# Mutating a helical minibinder against a bacterial dihydroneopterin aldolase/epimerase domain

The binder covers a surface made largely of loops on a bacterial dihydroneopterin aldolase/epimerase domain-containing protein. Exposed hydrophobic side chains lie there among charged residues and backbone groups available for hydrogen bonding.

Target sequence: MRILIEDLTFETILGILPHERTTPQRIRIDCAINYVYSDEQFINYADVASEIVRIMNDARFELIETALNVLASALKERFPLIDGLDLSIRKPDILPYCTVGVQQNFSF

Starting binder, 79 residues: GNSSSEEEIEMLRYALQQLQYMIQIYRALMSAGNLSSSERRRHERKLRRYERDLEELLREYRRMQREEARRRRGRSSSQ

A model of the two together, with the target as the first chain:
């Protein structure tokens, strides 16, 4: 079974640049979850989205790569049914005419 | 660990390089001349912000390089 959370967009502290340490910026997260469906348990995509936002806001990450690794570990821990994650974090506002970001696959 | 200051210097070097590329892109865009007044003001604001960041990171990078050089001399003199 595969859950899609697309275009999760919010403002947060992310990056190493001096202004990034103090000024929230808009980010966009895409998350695709492979998981084992069962009659007894399911994954609530709203809970996943909320956990992502909470972690990003609490940790105030410097590197996107660090954020991706921490998110993957935290999501697997809270949602043990997850078999795999595709995660991406984009900064849509740092360059004109394009959106840049980092994407990572995780297998459990 | 013993490599964390070297990793911080490399991270700053990478950030400086990326920041210089972004500044060059915005300067080229401003020189091309096809911007509306609001687009131009928005890009000028971002360019000025990135130029300020560059100044601050260069000061930090130079400070960390001097600190690392001092640590190296300190280790050599203790031999």
């Amino acid at each position: 079974m595969r859950i899609l959370i697309e275009d999760l967009t919010f403002e947060t502290i992310l990056g190493i640049l001096p202004h990034e340490r103090t000024t929230p910026q808009r980010i966009r997260i895409d998350c695709a979850i492979n998981y084992v469906y069962s009659d007894e348990q399911f994954i609530n995509y709203a809970d996943v989205a909320s956990e992502i936002v909470r972690i990003m806001n609490d940790a105030r990450f410097e590197l996107i790569e660090t954020a991706l690794n921490v998110l993957a570990s935290a999501l697997k821990e809270r949602f043990p049914l997850i078999d795999g994650l595709d995660l991406s974090i984009r900064k849509p506002d740092i360059l004109p005419y394009c959106t840049v970001g980092v994407q990572q696959n995780f297998s459990f | 660990g013993n490599s964390s200051s070297e990793e911080e210097i490399e991270m700053l070097r990478y950030a400086l390089q990326q920041l210089q590329y972004m500044i060059q892109i915005y300067r080229a865009l401003m020189s091309a001349g096809n911007l509306s007044s609001s687009e131009r003001r928005r890009h000028e604001r971002k360019l000025r912000r990135y130029e300020r960041d560059l100044e601050e990171l260069l000061r930090e990078y130079r400070r960390m390089q001097r600190e690392e050089a001092r640590r190296r001399r300190g280790r050599s003199s203790s031999q």

The binder's first helix runs across target I16, L17 and L63 and along the target loop from D93 to Y97. Its second helix meets that loop and target P18 and H19, which sit in a helix.

All structures and binding effects here are model predictions, not experimental findings. Mutations are always in the binder, and each candidate is built on and compared with the working design, the best so far.

## 1. M11V/L29Y/D53N/E56K

Binder M11 packs against target I16 and L63, and L29 against target P96 and Y97. Binder D53 and E56 touch target P18, and D53 also hydrogen bonds to the backbone and side chain of target H19.

The candidate is predicted to impair binding greatly and is discarded. It has no reliable pose, and with both helices altered, no single mutation can be blamed.

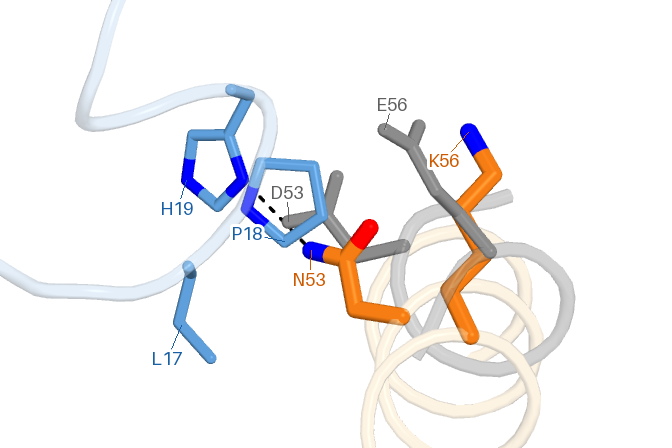
D53N/E56K near target L17, P18 and H19, with old side chains gray, new ones orange and target residues blue. In every panel, a dashed line is a polar contact in that particular model; the discussion ignores those that don't recur across predictions.

## 2. I25E/A28Q/L58K/S77D

Binder I25 rests on target P96, while the other positions make no lasting contact.

Predicted binding is essentially unchanged, so the starting sequence stays. Binder E25 only grazes target L95, and the rest remain unengaged. The isoleucine's contact with the proline appears dispensable.

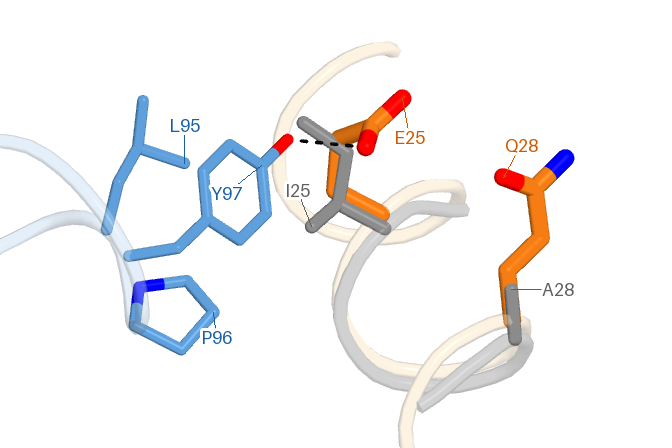
I25E/A28Q with target L95, P96 and Y97.

## 3. I25N/K46E/Y50F/E56K

Binder I25 and E56 touch target P96 and P18, respectively. Binder K46 hydrogen bonds to the backbone of target D93, and Y50 to that of target I94 while packing against target H19.

These mutations are predicted to impair binding severely and are dropped. No dependable pose emerges. Phenylalanine lacks tyrosine's hydroxyl and glutamate cannot donate to a carbonyl, so losing both backbone bonds is a plausible cause.

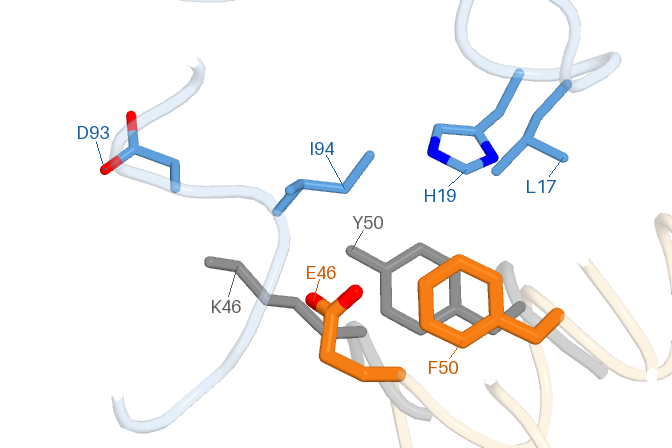
Y50F/K46E beside target L17, H19, D93 and I94.

## 4. E6M/M11K/Q18E/I25E

Binder M11 lies against target I16 and L63, and I25 against target P96. Binder E6 and Q18 have no steady partner.

This set is predicted to improve binding and becomes the working design. Binder K11 keeps methionine's packing and adds a salt bridge to target E62, as suits a long carbon chain with a charged tip. Binder E25 packs on target L95 and hydrogen bonds to target Y97, and binder Y21 also reaches that leucine. Binder M6 and E18 stay unengaged. Since I25E brought no gain in candidate 2, the salt bridge is an attractive explanation, though it is not isolated.

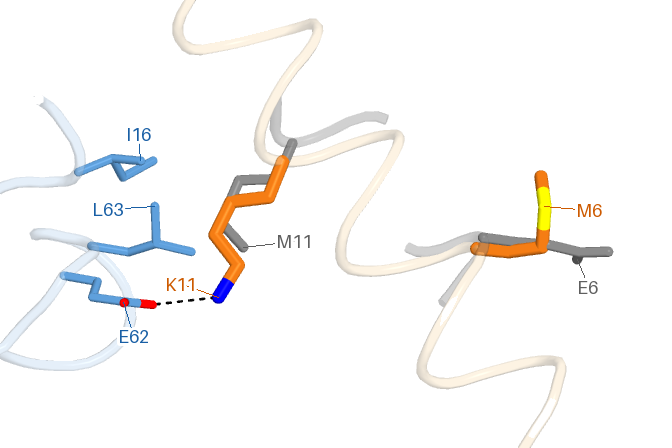
M11K/E6M with target I16, E62 and L63.

## 5. K11Y/K46V/Y50D/D53N

Binder K11 pairs with target E62, while binder K46, Y50 and D53 hydrogen bonds to the target backbone at D93, I94 and H19, respectively.

The variant is predicted to impair binding sharply and is set aside. Its placement is uncertain, perhaps because the salt bridge and several backbone anchors are disturbed together.

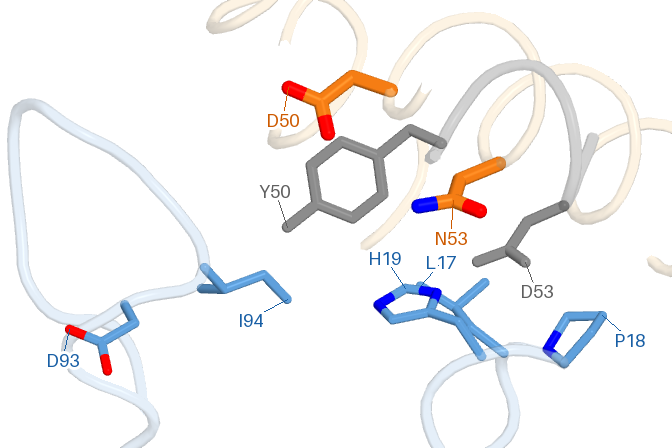
D53N/Y50D near target P18, H19, D93 and I94.

## 6. K11H/Y14V/E25Y/D53N

Binder K11 bridges to target E62, and Y14 brushes target I16. Binder E25 and D53 hydrogen bond to target Y97 and H19.

The changes are predicted to impair binding heavily, and none is kept. There is no trustworthy pose. D53N is shared with candidates 1 and 5, hinting that an uncharged amide substitutes poorly for the carboxylate, although other mutations always accompany it.

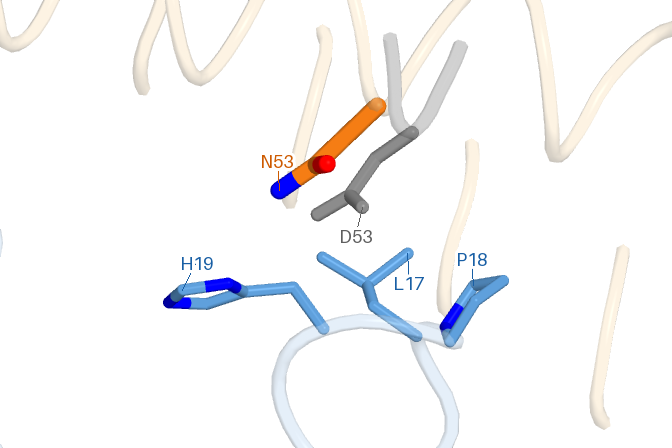
D53N beside target L17, P18 and H19.

## 7. A15I/M22L/E25D/D53P

Binder A15 touches target I16, and M22 covers target I94 and L95. Binder E25 and D53 hold target Y97 and H19 through hydrogen bonds.

This candidate is predicted to impair binding greatly and is dropped. The model cannot place it with confidence. Proline removes the carboxylate and may kink the second helix, while isoleucine could crowd the space alanine fits.

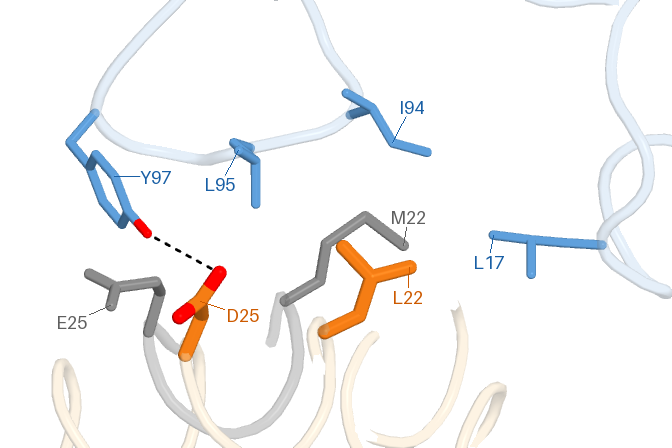
M22L/E25D with target L17, I94, L95 and Y97.

## 8. Y26M/K46R/Y50Q/E56V

Binder Y26 packs on target L95 and P96, and E56 on target P18. Binder K46 and Y50 bond to the backbone of target D93 and I94, with the tyrosine ring against target L17 and H19.

The set is predicted to impair binding substantially and is not retained. Binder R46 bonds to both backbone sites, V56 keeps its contact, and binder H43 reaches target P96. However, Q50 loses steady contact, and binder Y21, E25 and M26 no longer pack on target L95. Added hydrogen bonding apparently cannot offset the lost packing.

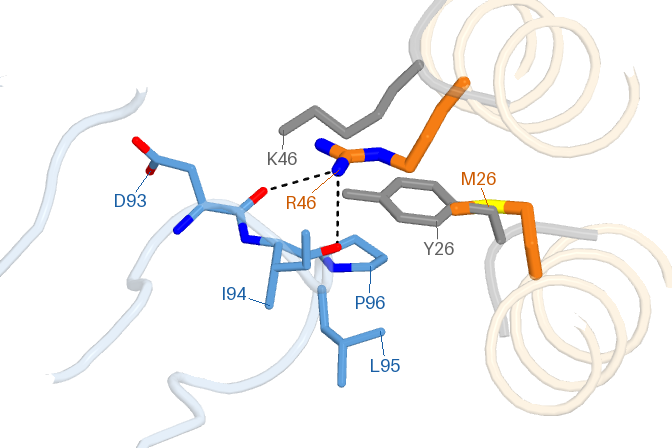
Y26M/K46R along target D93, I94, L95 and P96.

## 9. R70L

Binder R70, late in the second helix, has no stable target contact.

Predicted binding stays about level, and the mutation is left out. Leucine finds no partner either, which probably explains the indifference.

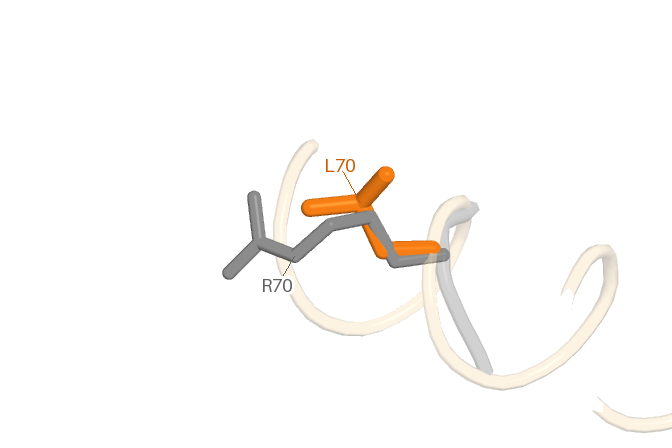
R70L, with no target residue near enough to draw.

## 10. L19I/Y21F/Y26D/R49H

Binder L19 touches target L17, and R49 touches target H19. Binder Y21 and Y26 meet target L95, with Y26 also on target P96.

The combination is predicted to impair binding severely and is discarded. No reliable pose is found. Y26D is one suspect, since it puts a short, charged side chain where a ring covered hydrophobic surface.

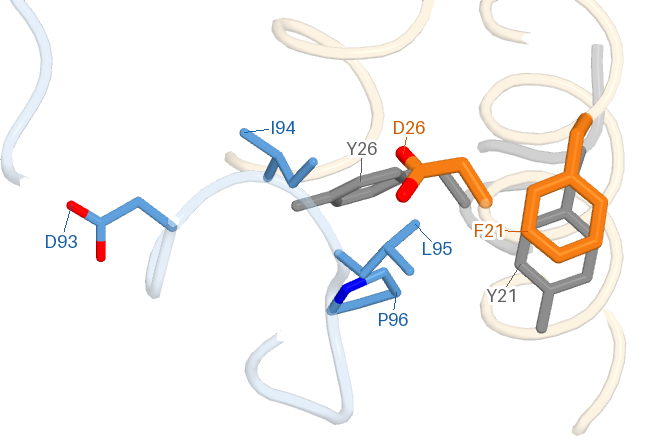
Y26D/Y21F beside target D93, I94, L95 and P96.

## 11. Y14R/M22Y/S31A/R71G

Binder Y14 only skims target I16, while M22 packs on target I94 and L95. Binder S31 and R71 make no steady contact.

These mutations are predicted to improve binding and all enter the working design. Binder R14 lies along target I16 and L63 and forms a salt bridge with target E65. Binder Y22 keeps methionine's partners and adds target L17, while A31 and G71 remain unengaged. Binder E25 gains packing on target Y97, though binder E18 comes near the like charge of target E20. The charge pair and the broader ring may both contribute.

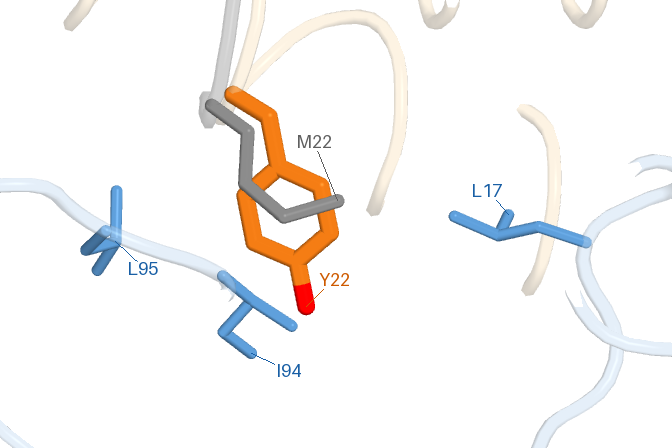
M22Y against target L17, I94 and L95.

## 12. E18D/L19R/Y21L/L29K

Binder E18, L19 and L29 touch target I16, L17 and P96, respectively. Binder Y21 grazes target L95 and Y97.

The candidate is predicted to impair binding sharply and is set aside. Its pose is unresolved. Arginine and lysine may bring charge into greasy contacts without a compensating partner.

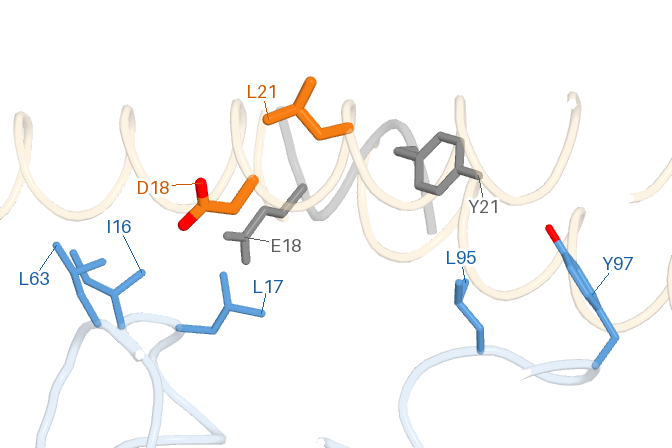
E18D/Y21L with target I16, L17, L63, L95 and Y97.

## 13. L19V

Binder L19 packs against target L17.

This single mutation is predicted to improve binding and joins the working design. Valine keeps the same contact, and binder L29 regains packing on target Y97. A smaller side chain may let the helix settle better, though the contacts do not establish this.

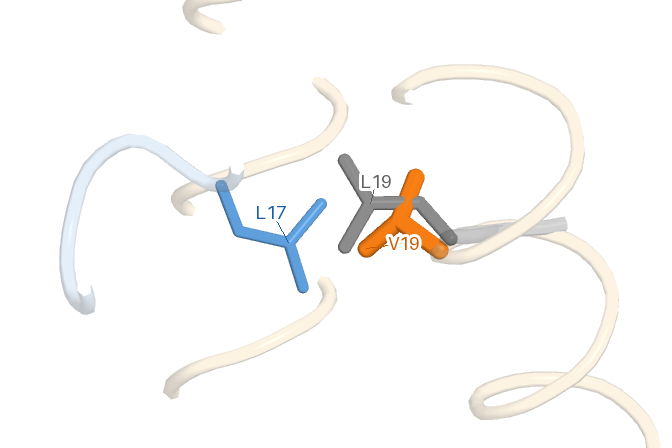
L19V beside target L17.

## 14. K11R/R49Y/D53Q/E56Y

Binder K11 touches target I16 and pairs with target E62. Binder R49, D53 and E56 surround target P18 and H19, with D53 bonded to the histidine's backbone and side chain.

The variant is predicted to impair binding greatly and is dropped. Binder R11 preserves the salt bridge, both new tyrosines keep the old packing, and binder Y26 gains a bond to the backbone of target I94. Yet Q53 loses the bond to the histidine side chain, binder R14 and E18 leave target I16, and R14 also leaves target L63. Either the lost bond or the lost packing could matter.

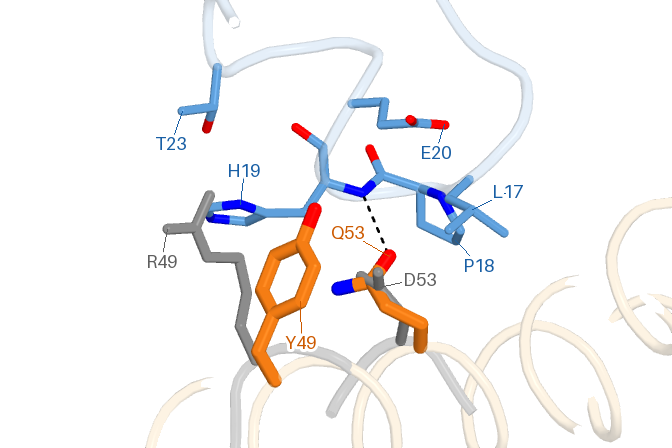
D53Q/R49Y near target P18, H19, E20 and T23.

## 15. N34T

Binder N34 sits in the loop between the helices, without a steady target contact.

Predicted binding hardly moves, so asparagine stays. Threonine is equally unengaged, and renewed packing of binder Y21 on target L95 brings no evident benefit.

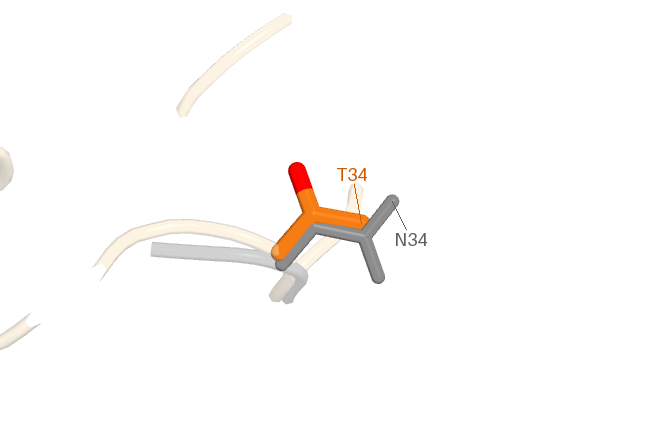
N34T, with no target residue close enough to show.

## 16. E25K/Y26F/Y50K/L57F

Binder E25 and Y50 hydrogen bond to target Y97 and the backbone of target I94. Binder Y26 and L57 rest on target P96 and P18.

This set is predicted to impair binding heavily and is discarded. It yields no convincing pose. Lysine at binder position 50 probably cannot reproduce tyrosine's combination of flat ring and well-placed hydroxyl, though the other mutations may share responsibility.

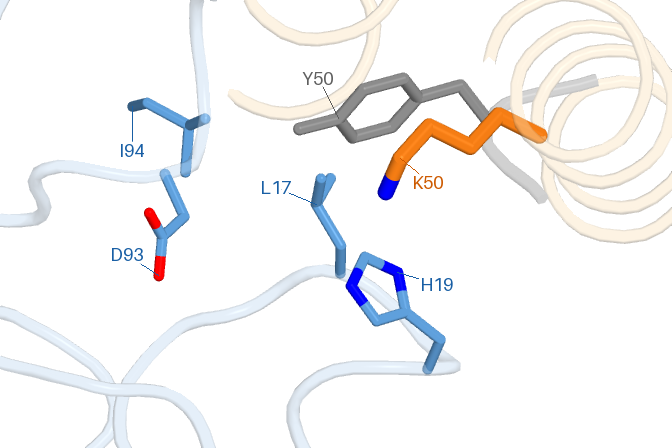
Y50K laid onto the working design's pose, with target L17, H19, D93 and I94.

## 17. R72P

Binder R72, near the end of the second helix, has no lasting target partner.

Predicted binding is much the same, and the mutation is not adopted. Proline makes no contact either, and any fraying it causes is probably too distant to matter.

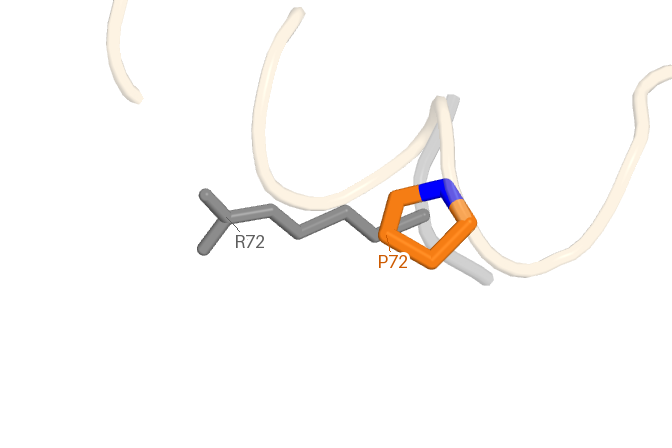
R72P, with no target residue within drawing range.

## 18. S5Q/K46W/R49I/R63A

Binder K46 bonds to the backbone of target D93, and R49 packs on target H19. Binder S5 and R63 are unengaged.

The predicted effect is neutral, so the working design stands. Binder W46 and I49 both pack on target H19, while the backbone bond disappears and binder E18 and V19 lose their packing. The lysine's bond thus seems replaceable, perhaps through tryptophan's contact with the histidine.

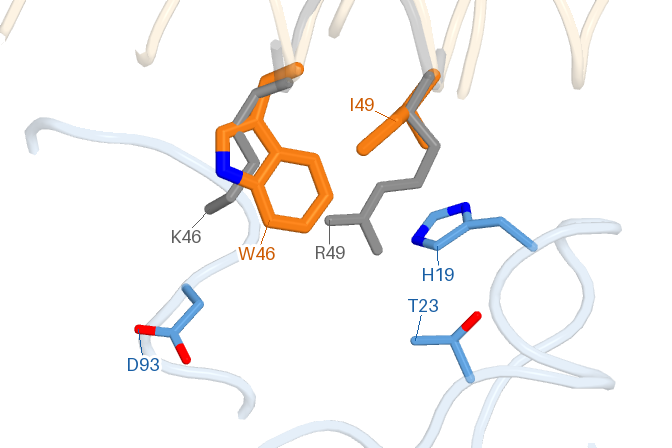
R49I/K46W with target H19, T23 and D93.

## 19. R66A

Binder R66, in the second helix, makes no steady target contact.

Binding is predicted to stay about the same, and arginine is retained. Alanine also touches nothing, consistent with a position outside the interface.

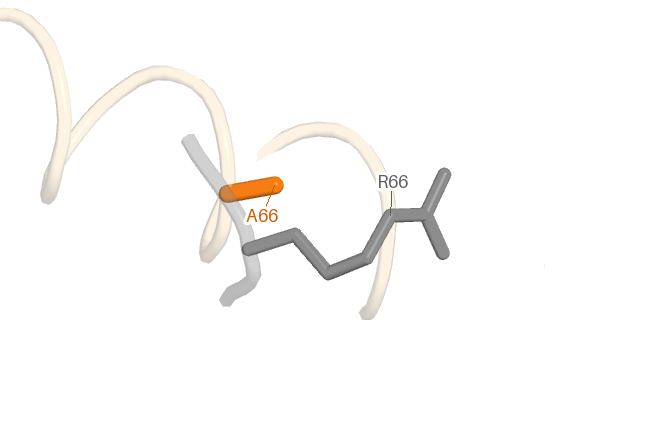
R66A, with no target residue nearby to draw.

## What the predictions favor

The best design is candidate 13, carrying E6M/M11K/Y14R/Q18E/L19V/M22Y/I25E/S31A/R71G. It has a confidently modelled interface and is predicted to bind far better than the start.

Final binder: GNSSSMEEIEKLRRALQEVQYYIQEYRALMAAGNLSSSERRRHERKLRRYERDLEELLREYRRMQREEARGRRGRSSSQ

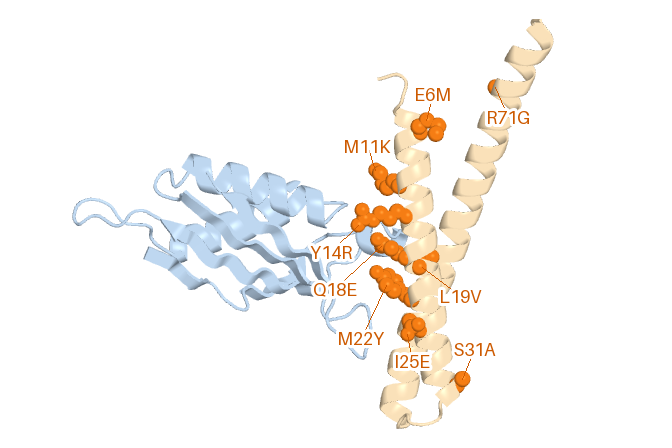
The final complex, with the target pale blue, the binder pale orange and side chains that differ from the start as orange spheres.

On the binder's first helix, the predictions favor long, positive side chains, K11 and R14, that lie over the hydrophobic patch at target I16 and L63 and reach target E62 and E65. Small binder A15 and V19 suit target I16 and L17, while binder Y22 spans target L17, I94 and L95. Binder E25, Y26 and L29 cover target L95 to Y97, with the glutamate supplying a hydrogen bond. Among the retained mutations, only L19V is tested alone.

On the second helix, they favor binder Y50, whose ring packs while its hydroxyl bonds to the backbone of target I94, and binder D53, whose short carboxylate engages target H19. Binder E56 and L57 flank target P18. Binder positions 46 and 49 can accept hydrophobic side chains beside the histidine, and single changes in the connecting loop or the helix's far end offer little.

The predictions argue against replacing binder Y26, Y50, D53 or E56, and against placing unpaired charges on the hydrophobic contacts. Every candidate that does so has much weaker predicted binding, although always with several mutations at once.